User: The target is the KEOPS complex Pcc1-like subunit from a Thermoprotei archaeon.

Target sequence: MHKVELAIEIPERKLLKSLYQSLQAECKAPVDRSGRNIVTVRIVNKNLLISITSKNISNLRAVTNTYLYLIYAALSTLEAVNKY

Starting antibody Fv, numbered sequentially along each chain: VH: EVQLVESGAEVKKPGASVKVSCKASGYTSTAYYMHWVRQAPGQRLEWMGWILMAGGETKYSQKFQDRVTITRDTSASTAYMELSSLRSEDTAIYYCARSGSIPLPGGYNISLLFIGYWGQGTLVTVSS VL: QSALTQPASVSGSPGQSITISCTGTSSDVGLLILVSWFQQHPGKAPKLMLYDVSKRPSGVSSRFSGSKSGNTASLTISGLQAEDEADYYCSSLASNNRLVFGGGTKLTVL

Folding the sequences together gives this model.
């Protein structure tokens, strides 16, 4: 099994909870029967911790990029809203 | 900029323990990993373990897991590595090394397990 | 059980290009995940030259480039200069979020 760990500090409690809930909704995608992809998302203090496990390196990279993109998009959207 | 400053050189006898400190500055987040890596004279780099500063979770090399303890004090932005039951072959330079991060919108950073920054190294000499 | 394999030494003349390989296995270190390259001059701490195979941190010359094919990652230094003479280490994630280093490569500039 191959694994990647990601850590990000988000001091703003509402943003942290909102991002956590969005990523948890994504994590509810069915784990394939081969156990290829398992994603867990945790909050520790003000930190969002994401663990991605896969039997296949290509899938690990694809899932990791998906989660990075989701985080990027969420933070970009918040930044744009706060501009006004 | 990130700076890592380690404690000074140590001379120890076989069977003793050593505790090396590493103070991080130039970074306000605790969402990073601190690695410990050693290098014996003329030899390769050896990864010993890491600690996640925020939560205190650790991972150890199989080689060192029975003798190494990595801890942190987040209020002091300091990590510690303690190696027990020292032997002469533990004579080495011990580096702390902070994980690298990728910038995100809004001034956030996401840390991964690759090493981004190195301390100056702490020489530990084990001799009778 | 695994290691990252690097050649013990590589040499080149000023202005030439050289490549240093880093080969893993598929069992635990053949992953080549988050491959990084470090330069270490004698008596100095290592310095990050590349991360995630090919990405350069700020302040690192574009003469340093990286690639990966199968189980082998490569560091290429173009326009070789005297100050490039150093030891070079690759690193990768291994199983269970552990890190592993290659054995190192001594680069000599002739």
């Amino acid at each position: 099994m191959h694994k990647v760990e990601l850590a990000i500090e988000i001091p703003e409690r509402k943003l942290l909870k909102s991002l956590y809930q969005s990523l948890q909704a994504e994590c509810k995608a069915p784990v394939d029967r081969s156990g290829r992809n398992i994603v867990t998302v945790r909050i520790v203090n003000k930190n969002l911790l994401i663990s991605i496990t896969s039997k296949n390196i290509s899938n690990l990279r694809a899932v990791t990029n998906t989660y990075l993109y989701l985080i990027y998009a969420a933070l970009s959207t918040l930044e744009a809203v706060n501009k006004y | 900029e990130v700076q890592l400053v380690e404690s000074g050189a140590e001379v120890k006898k076989p069977g003793a323990s050593v505790k090396v400190s590493c103070k991080a500055s130039g970074y306000t987040s605790t969402a990073y990993y601190m690695h410990w890596v050693r290098q014996a004279p003329g030899q390769r780099l050896e990864w010993m373990g890491w600690i996640l500063m925020a939560g205190g979770e650790t991972k150890y090399s199989q080689k060192f897991q029975d003798r190494v303890t990595i801890t942190r004090d987040t209020s002091a932005s300091t990590a510690y590595m303690e190696l027990s039951s020292l032997r002469s072959e533990d004579t080495a330079i011990y580096y702390c090394a902070r994980s690298g991060s990728i910038p995100l919108p809004g001034g956030y950073n996401i840390s991964l397990l690759f090493i981004g920054y190195w301390g100056q190294g702490t020489l530990v000499t084990v001799s009778s | 059980q695994s290691a990252l394999t690097q050649p013990a030494s590589v040499s080149g003349s000023p202005g030439q290009s050289i490549t240093i390989s880093c080969t893993g296995t598929s069992s635990d270190v053949g992953l080549l995940i988050l491959v990084s390259w470090f330069q270490q001059h004698p008596g100095k701490a290592p310095k990050l030259m590349l991360y995630d195979v090919s990405k350069r941190p700020s302040g690192v010359s574009s003469r340093f480039s990286g690639s990966k094919s199968g189980n082998t990652a490569s560091l290429t230094i173009s326009g070789l200069q005297a100050e490039d003479e150093a030891d070079y280490y690759c690193s990768s994630l291994a199983s269970n979020n552990r890190l592993v280093f290659g054995g190192g490569t001594k680069l000599t500039v002739l």

Expert: Every structure and effect described here is a prediction, and none rests on a binding measurement.

User: What happens with VH L52F and VL N97W?

Expert: The pair is expected to hurt, so the parent sequence stays. In CDR-H2, VH F52 adds target A7 to leucine's contact with L49. In CDR-L3, VL W97 covers more of the target's first strand but loses asparagine's hydrogen bond to E5. VH A54 and VH L113 also lose their packing, suggesting that the rings displace their neighbors.

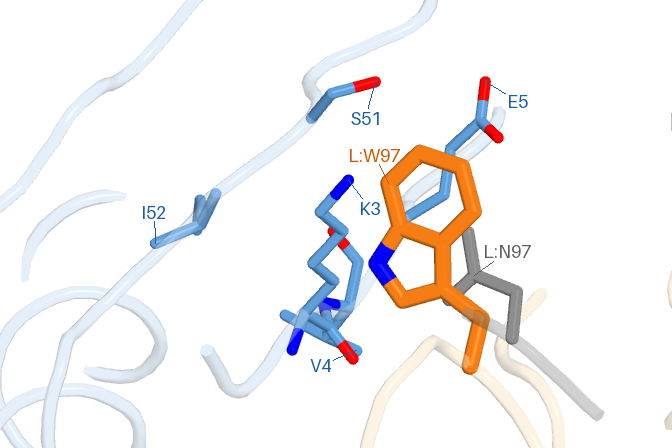
VL N97W beside target K3, V4, E5 and S51, with the old side chain gray, the new one orange and the target blue. Here and below, any dashes link polar atoms that lie close in one sampled model; the discussion ignores those that don't recur across predictions.

User: And VH G55P with VL N97R?

Expert: This variant comes out behind in the prediction. VH P55 rests on target V44 and L49, where glycine only grazed V44. VL R97 turns the hydrogen bond to target E5 into a salt bridge, but brings positive charge near target K3. That repulsion, or proline's stiff backbone, may outweigh the gains.

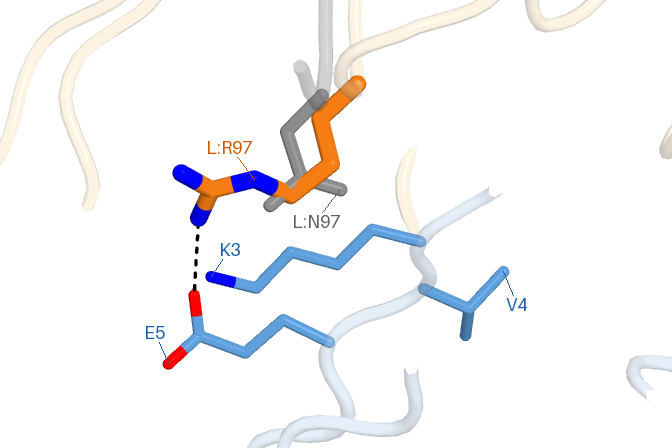
VL N97R near target K3, V4 and E5.

User: What about VH Y108R and VL L31V?

Expert: They are predicted to diminish binding sharply, leaving no reliable pose. VH Y108, in CDR-H3, had lain against target I8, I10, L15 and L75 while hydrogen bonding to E12, and VL L31 had touched target H2 and I57. Arginine seems a poor fit for the tyrosine's largely hydrophobic site, though either mutation could contribute.

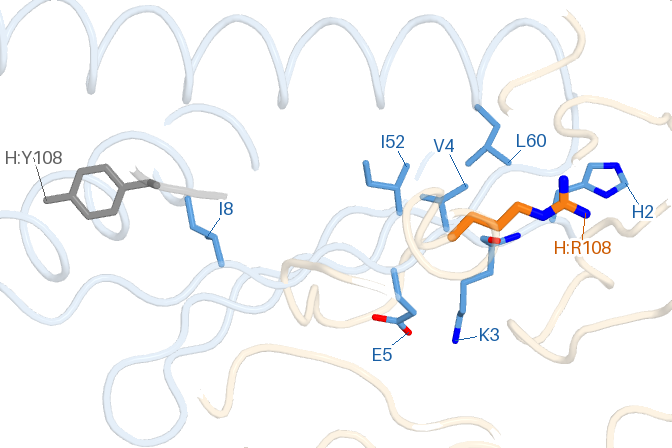
VH Y108R laid onto the parent's pose, with target residues including V4, E5 and I8.

User: How do VH G106L and VH N109K fare?

Expert: The modelled interaction gets stronger, and this variant becomes the parent sequence. VH G106 merely brushed target E79, whereas leucine settles against both L78 and E79 on the helix. VH K109, like the asparagine, only skims target A7 to E9. The added packing is a possible cause, but the two effects are not separated.

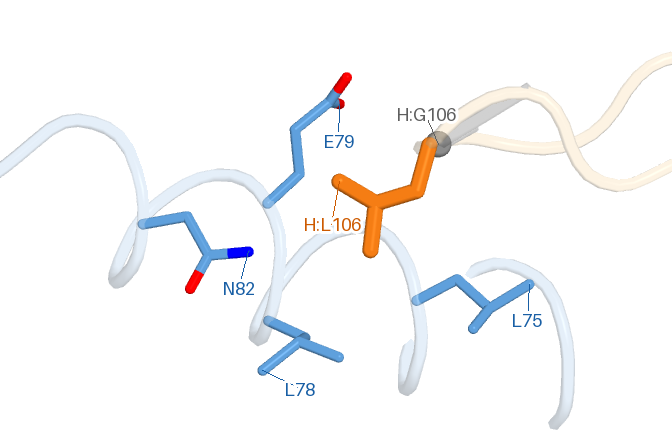
VH G106L beside target L75, L78, E79 and N82.

User: What follows from VH Y33F and VH L112Q?

Expert: They are expected to help, and both are carried forward. In CDR-H1, VH F33 keeps the ring against target E5 and A7 but gives up tyrosine's hydrogen bonding to the backbone of E5 and L6. VH Q112 touches target L6 as leucine did. These contacts do not explain the gain.

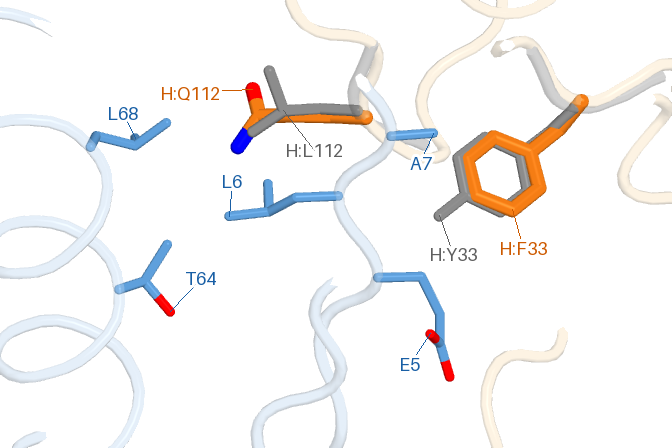
VH Y33F and VH L112Q with target E5, L6, A7, T64 and L68.

User: And VH G55S with VL L34Y?

Expert: This pair is predicted to boost binding and joins the parent sequence. VL L34, in CDR-L1, had no stable contact, but tyrosine reaches target V4. VH S55 stays peripheral, grazing target R42 and L49 instead of V44. VH S29 loses its hydrogen bond to target E9, while VL K68 no longer sits near the like-charged target R61. New hydrophobic contact and less repulsion may both contribute.

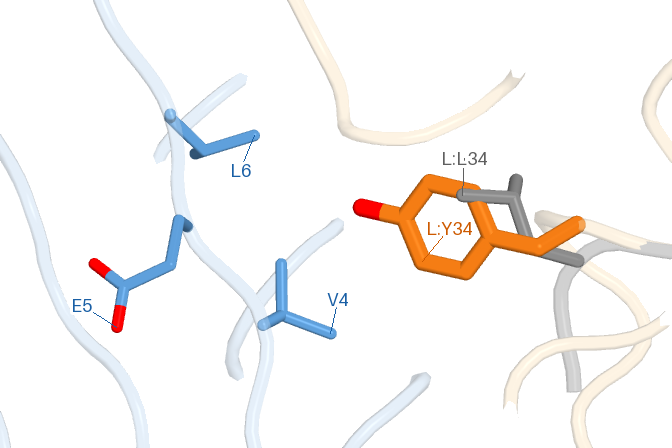
VL L34Y beside target V4, E5 and L6.

User: What do VH A31F and VL N97Y do?

Expert: The variant comes out far behind in the prediction. VH A31 sat against target A7, I8 and E9, whereas phenylalanine leaves the last two for N47 and L49. VL Y97 trades target K3 for V4 and bonds to the backbone of E5. VH F33 and VH W50 both lose target E5, so the extra bulk may disturb the fit along this strand.

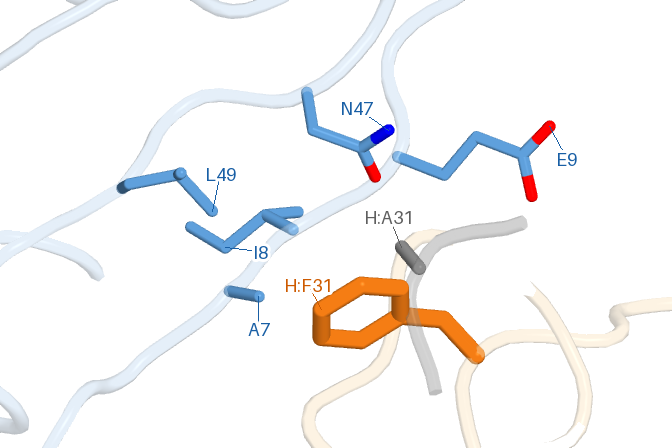
VH A31F among target A7, I8, E9, N47 and L49.

User: How about VH L106N and VL L32T?

Expert: Predicted binding is about unchanged, and the parent sequence is kept. VH N106 gives up target L78, retains E79 and hydrogen bonds to the backbone of L75. VL T32 touches target I57 and makes a backbone hydrogen bond to R61, where leucine had no lasting contact. These gains may offset the lost packing.

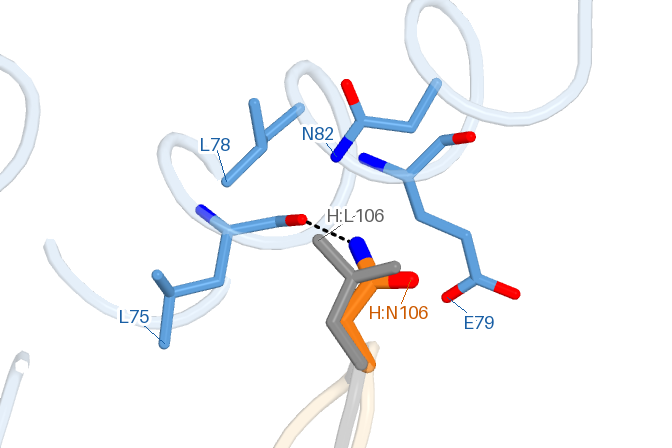
VH L106N beside target L75, L78, E79 and N82.

User: What about VH F33R and VH L52P?

Expert: The modelled interaction gets much weaker. VH R33 bonds to the backbone of target E5 but lacks the ring's packing on E5 and A7. VH P52 abandons target L49, and VL N97 loses its hydrogen bond to target E5. One new polar contact apparently cannot replace two hydrophobic side chains on the sheet.

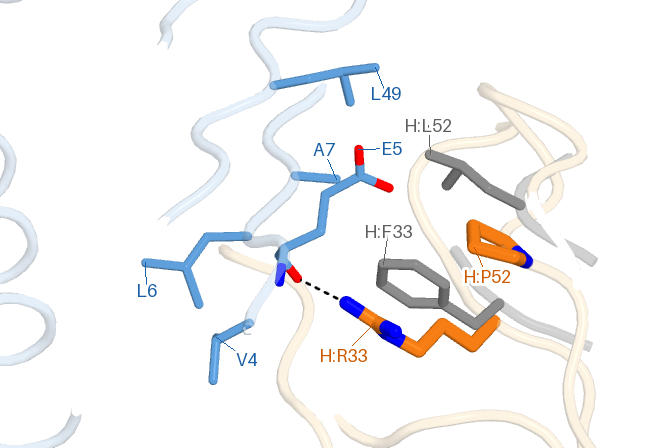
VH F33R and VH L52P with target V4, E5, L6, A7 and L49.

User: And VH S55A with VL N96E?

Expert: Together they are expected to hurt. VH A55 remains in light contact with target R42 and L49, adding V44, and VL E96 keeps asparagine's backbone hydrogen bond with target M1. Such similar contacts leave the decline unexplained.

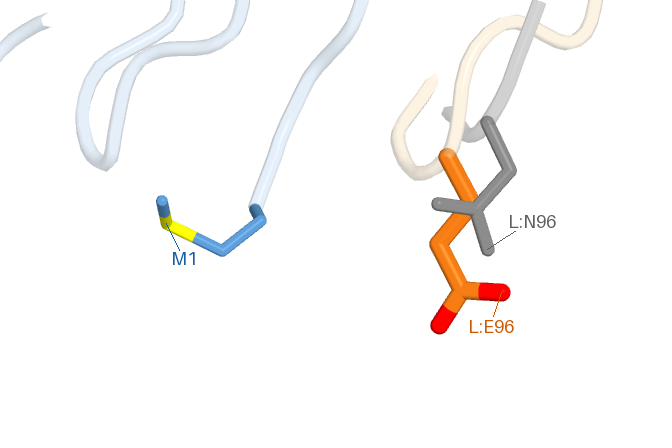
VL N96E beside target M1.

User: What happens with VH A54G and VH S111T?

Expert: These mutations are predicted to diminish binding. VH G54 swaps packing on target N47 for a backbone hydrogen bond to N45. VH T111 keeps serine's backbone pairing with target A7 and adds packing and another bond there. However, VH W50, L106 and Q112 lose contact with target E5, L78 and L6, respectively, perhaps because the loops shift.

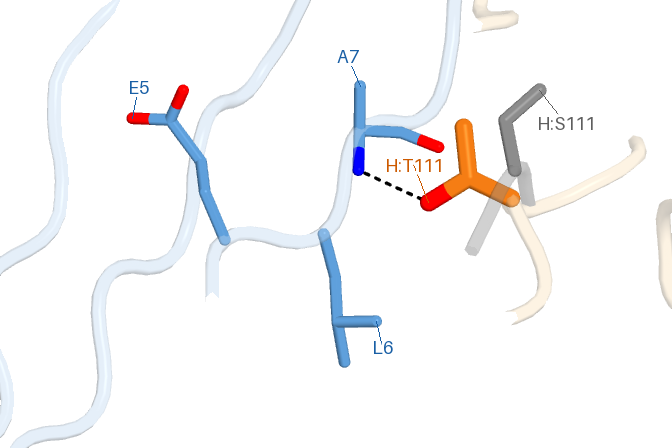
VH S111T beside target E5, L6 and A7.

User: How do VH F33W and VH S111L compare?

Expert: They come out far behind the parent sequence in the prediction. VH W33 adds target L6 to its contacts with E5 and A7, and VH L111 preserves the backbone pairing with A7. Yet VH W50, VH Q112 and VL N96 all lose contacts. Two larger side chains beside the same strand may crowd it.

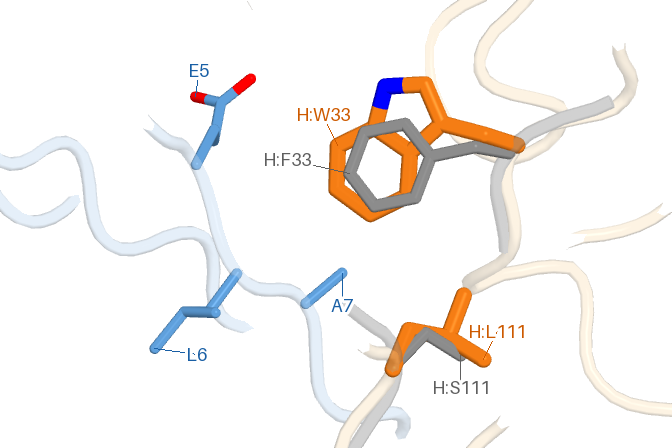
VH F33W and VH S111L with target E5, L6 and A7.

User: What about VH Y108G and VH S111F?

Expert: The modelled interaction gets far weaker, with no dependable pose. Glycine removes the tyrosine that covered target I10, L15 and L75 and bonded to E12. Phenylalanine puts bulk where serine paired with the backbone of target A7. Either could unseat CDR-H3.

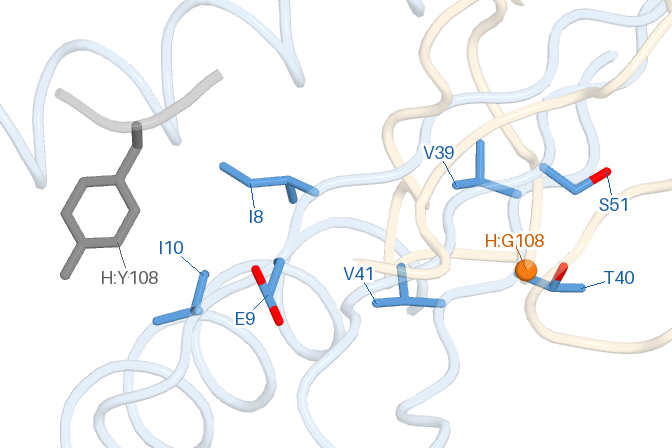
VH Y108G laid onto the parent's pose, with target residues including I8, E9 and I10.

User: And VH L106G with VH S111E?

Expert: This combination is expected to hurt. VH G106 loses target L78 and only grazes E79. VH E111 keeps the backbone bond and presses against target A7, but a longer, charged side chain may suit that nonpolar spot poorly.

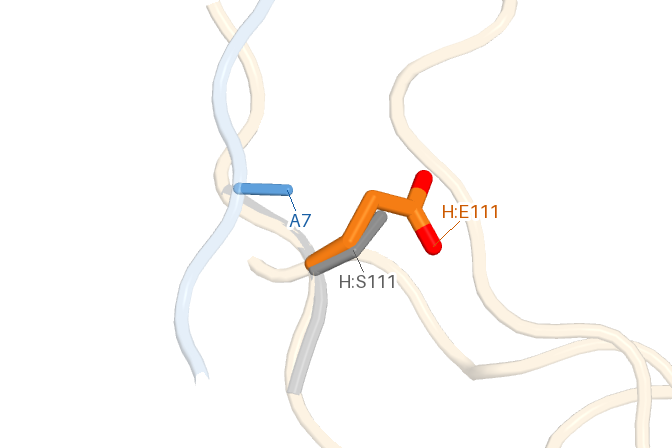
VH S111E beside target A7.

User: What do VH L104W and VH Y108E do?

Expert: They are predicted to diminish binding greatly, and no trustworthy pose emerges. VH L104 had rested on target Y72 and L75, where tryptophan may be too large. Glutamate at VH 108 would remove the ring and bring like charge toward target E12. Each replacement of this tyrosine has lost the pose, though always alongside another mutation.

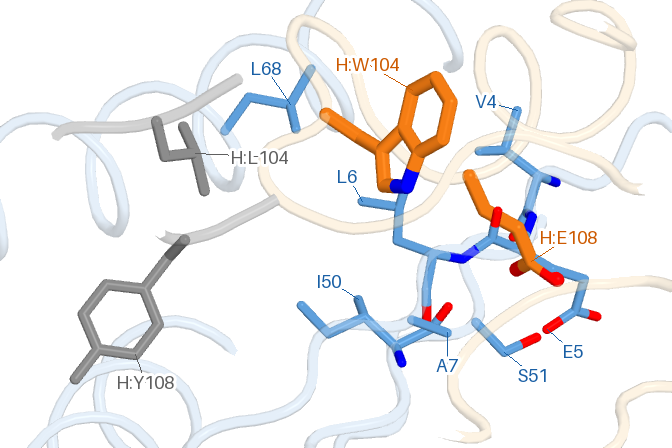
VH Y108E and VH L104W laid onto the parent's pose, with target residues including L6, A7 and L68.

User: How about VH L106G with VL N97G?

Expert: The variant comes out about level in the prediction, so the parent sequence stays. VH G106 again loses the helix packing, and VL G97 gives up target E5 and only brushes K3. Neither side chain therefore seems essential. This also points to VH S111E as the likelier cost when it accompanied VH L106G.

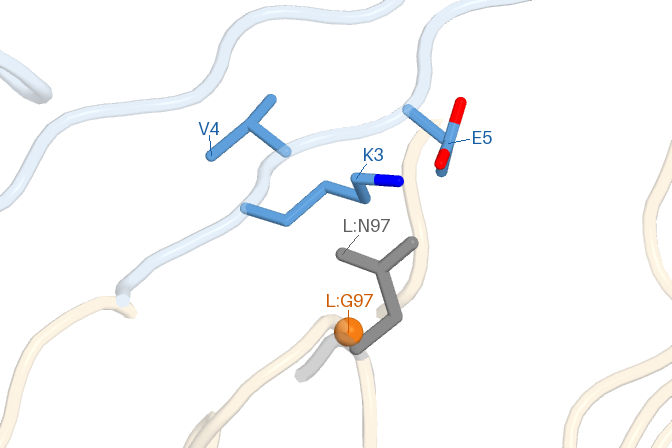
VL N97G near target K3, V4 and E5.

User: And VH L104I with VH L106F?

Expert: The modelled interaction gets weaker. VH I104 keeps target L75 but exchanges Y72 for I8. VH F106 moves from target L78 to L75 and S76 while keeping E79. VH P105 loses those same L75 and S76 contacts, suggesting that the ring displaces it.

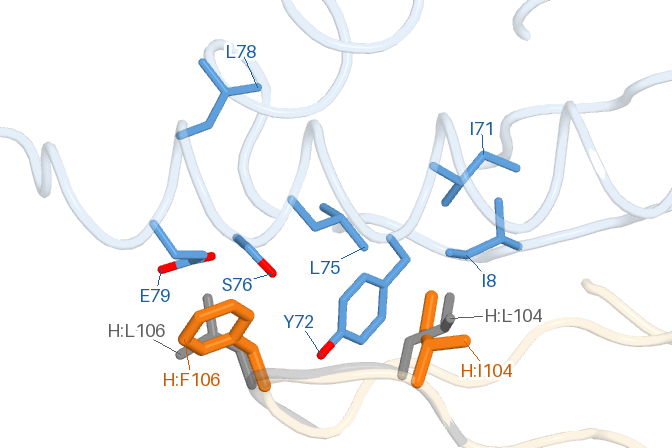
VH L104I and VH L106F with target I8, Y72, L75, S76, L78 and E79.

User: Which design is best overall, and what does this target want?

Expert: The best carries VH Y33F, G55S, G106L, N109K and L112Q, plus VL L34Y. It comes out far ahead of the start in the prediction, with a confidently modelled interface.

Final sequence: VH: EVQLVESGAEVKKPGASVKVSCKASGYTSTAYFMHWVRQAPGQRLEWMGWILMASGETKYSQKFQDRVTITRDTSASTAYMELSSLRSEDTAIYYCARSGSIPLPLGYKISQLFIGYWGQGTLVTVSS VL: QSALTQPASVSGSPGQSITISCTGTSSDVGLLIYVSWFQQHPGKAPKLMLYDVSKRPSGVSSRFSGSKSGNTASLTISGLQAEDEADYYCSSLASNNRLVFGGGTKLTVL

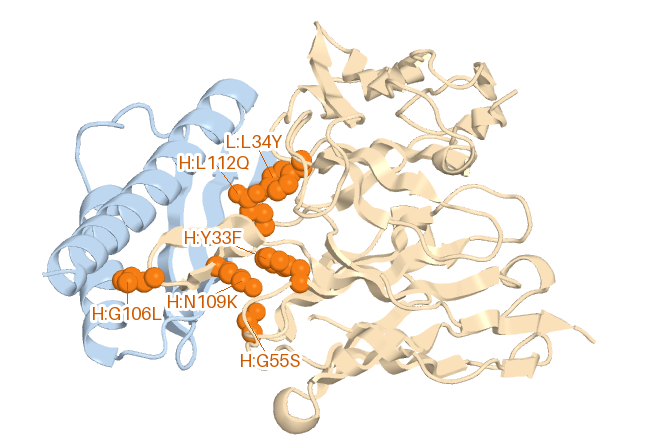
The whole final complex, with the target pale blue, the binder pale orange and side chains that differ from the start as orange spheres.

Expert: The predictions favor a CDR-H3 that bridges the target's first strand and a helix. That means tyrosine at VH 108 for target I10, L15, L75 and E12, hydrophobic VH L104, P105 and I110 against the helix, and a small serine at VH 111 pairing with the backbone of target A7.

Across the sheet, they favor compact VH A31, phenylalanine at VH 33, leucine at VH 52 for target L49, and VL Y34 on target V4. VH 106 appears to tolerate leucine, asparagine or glycine, and VL 97 asparagine or glycine.

They disfavor replacing VH Y108, enlarging VH 31 or 111, and placing large side chains at VL 97, where added contacts often coincide with losses nearby. Since every variant pairs two mutations, these preferences for individual positions remain inferences.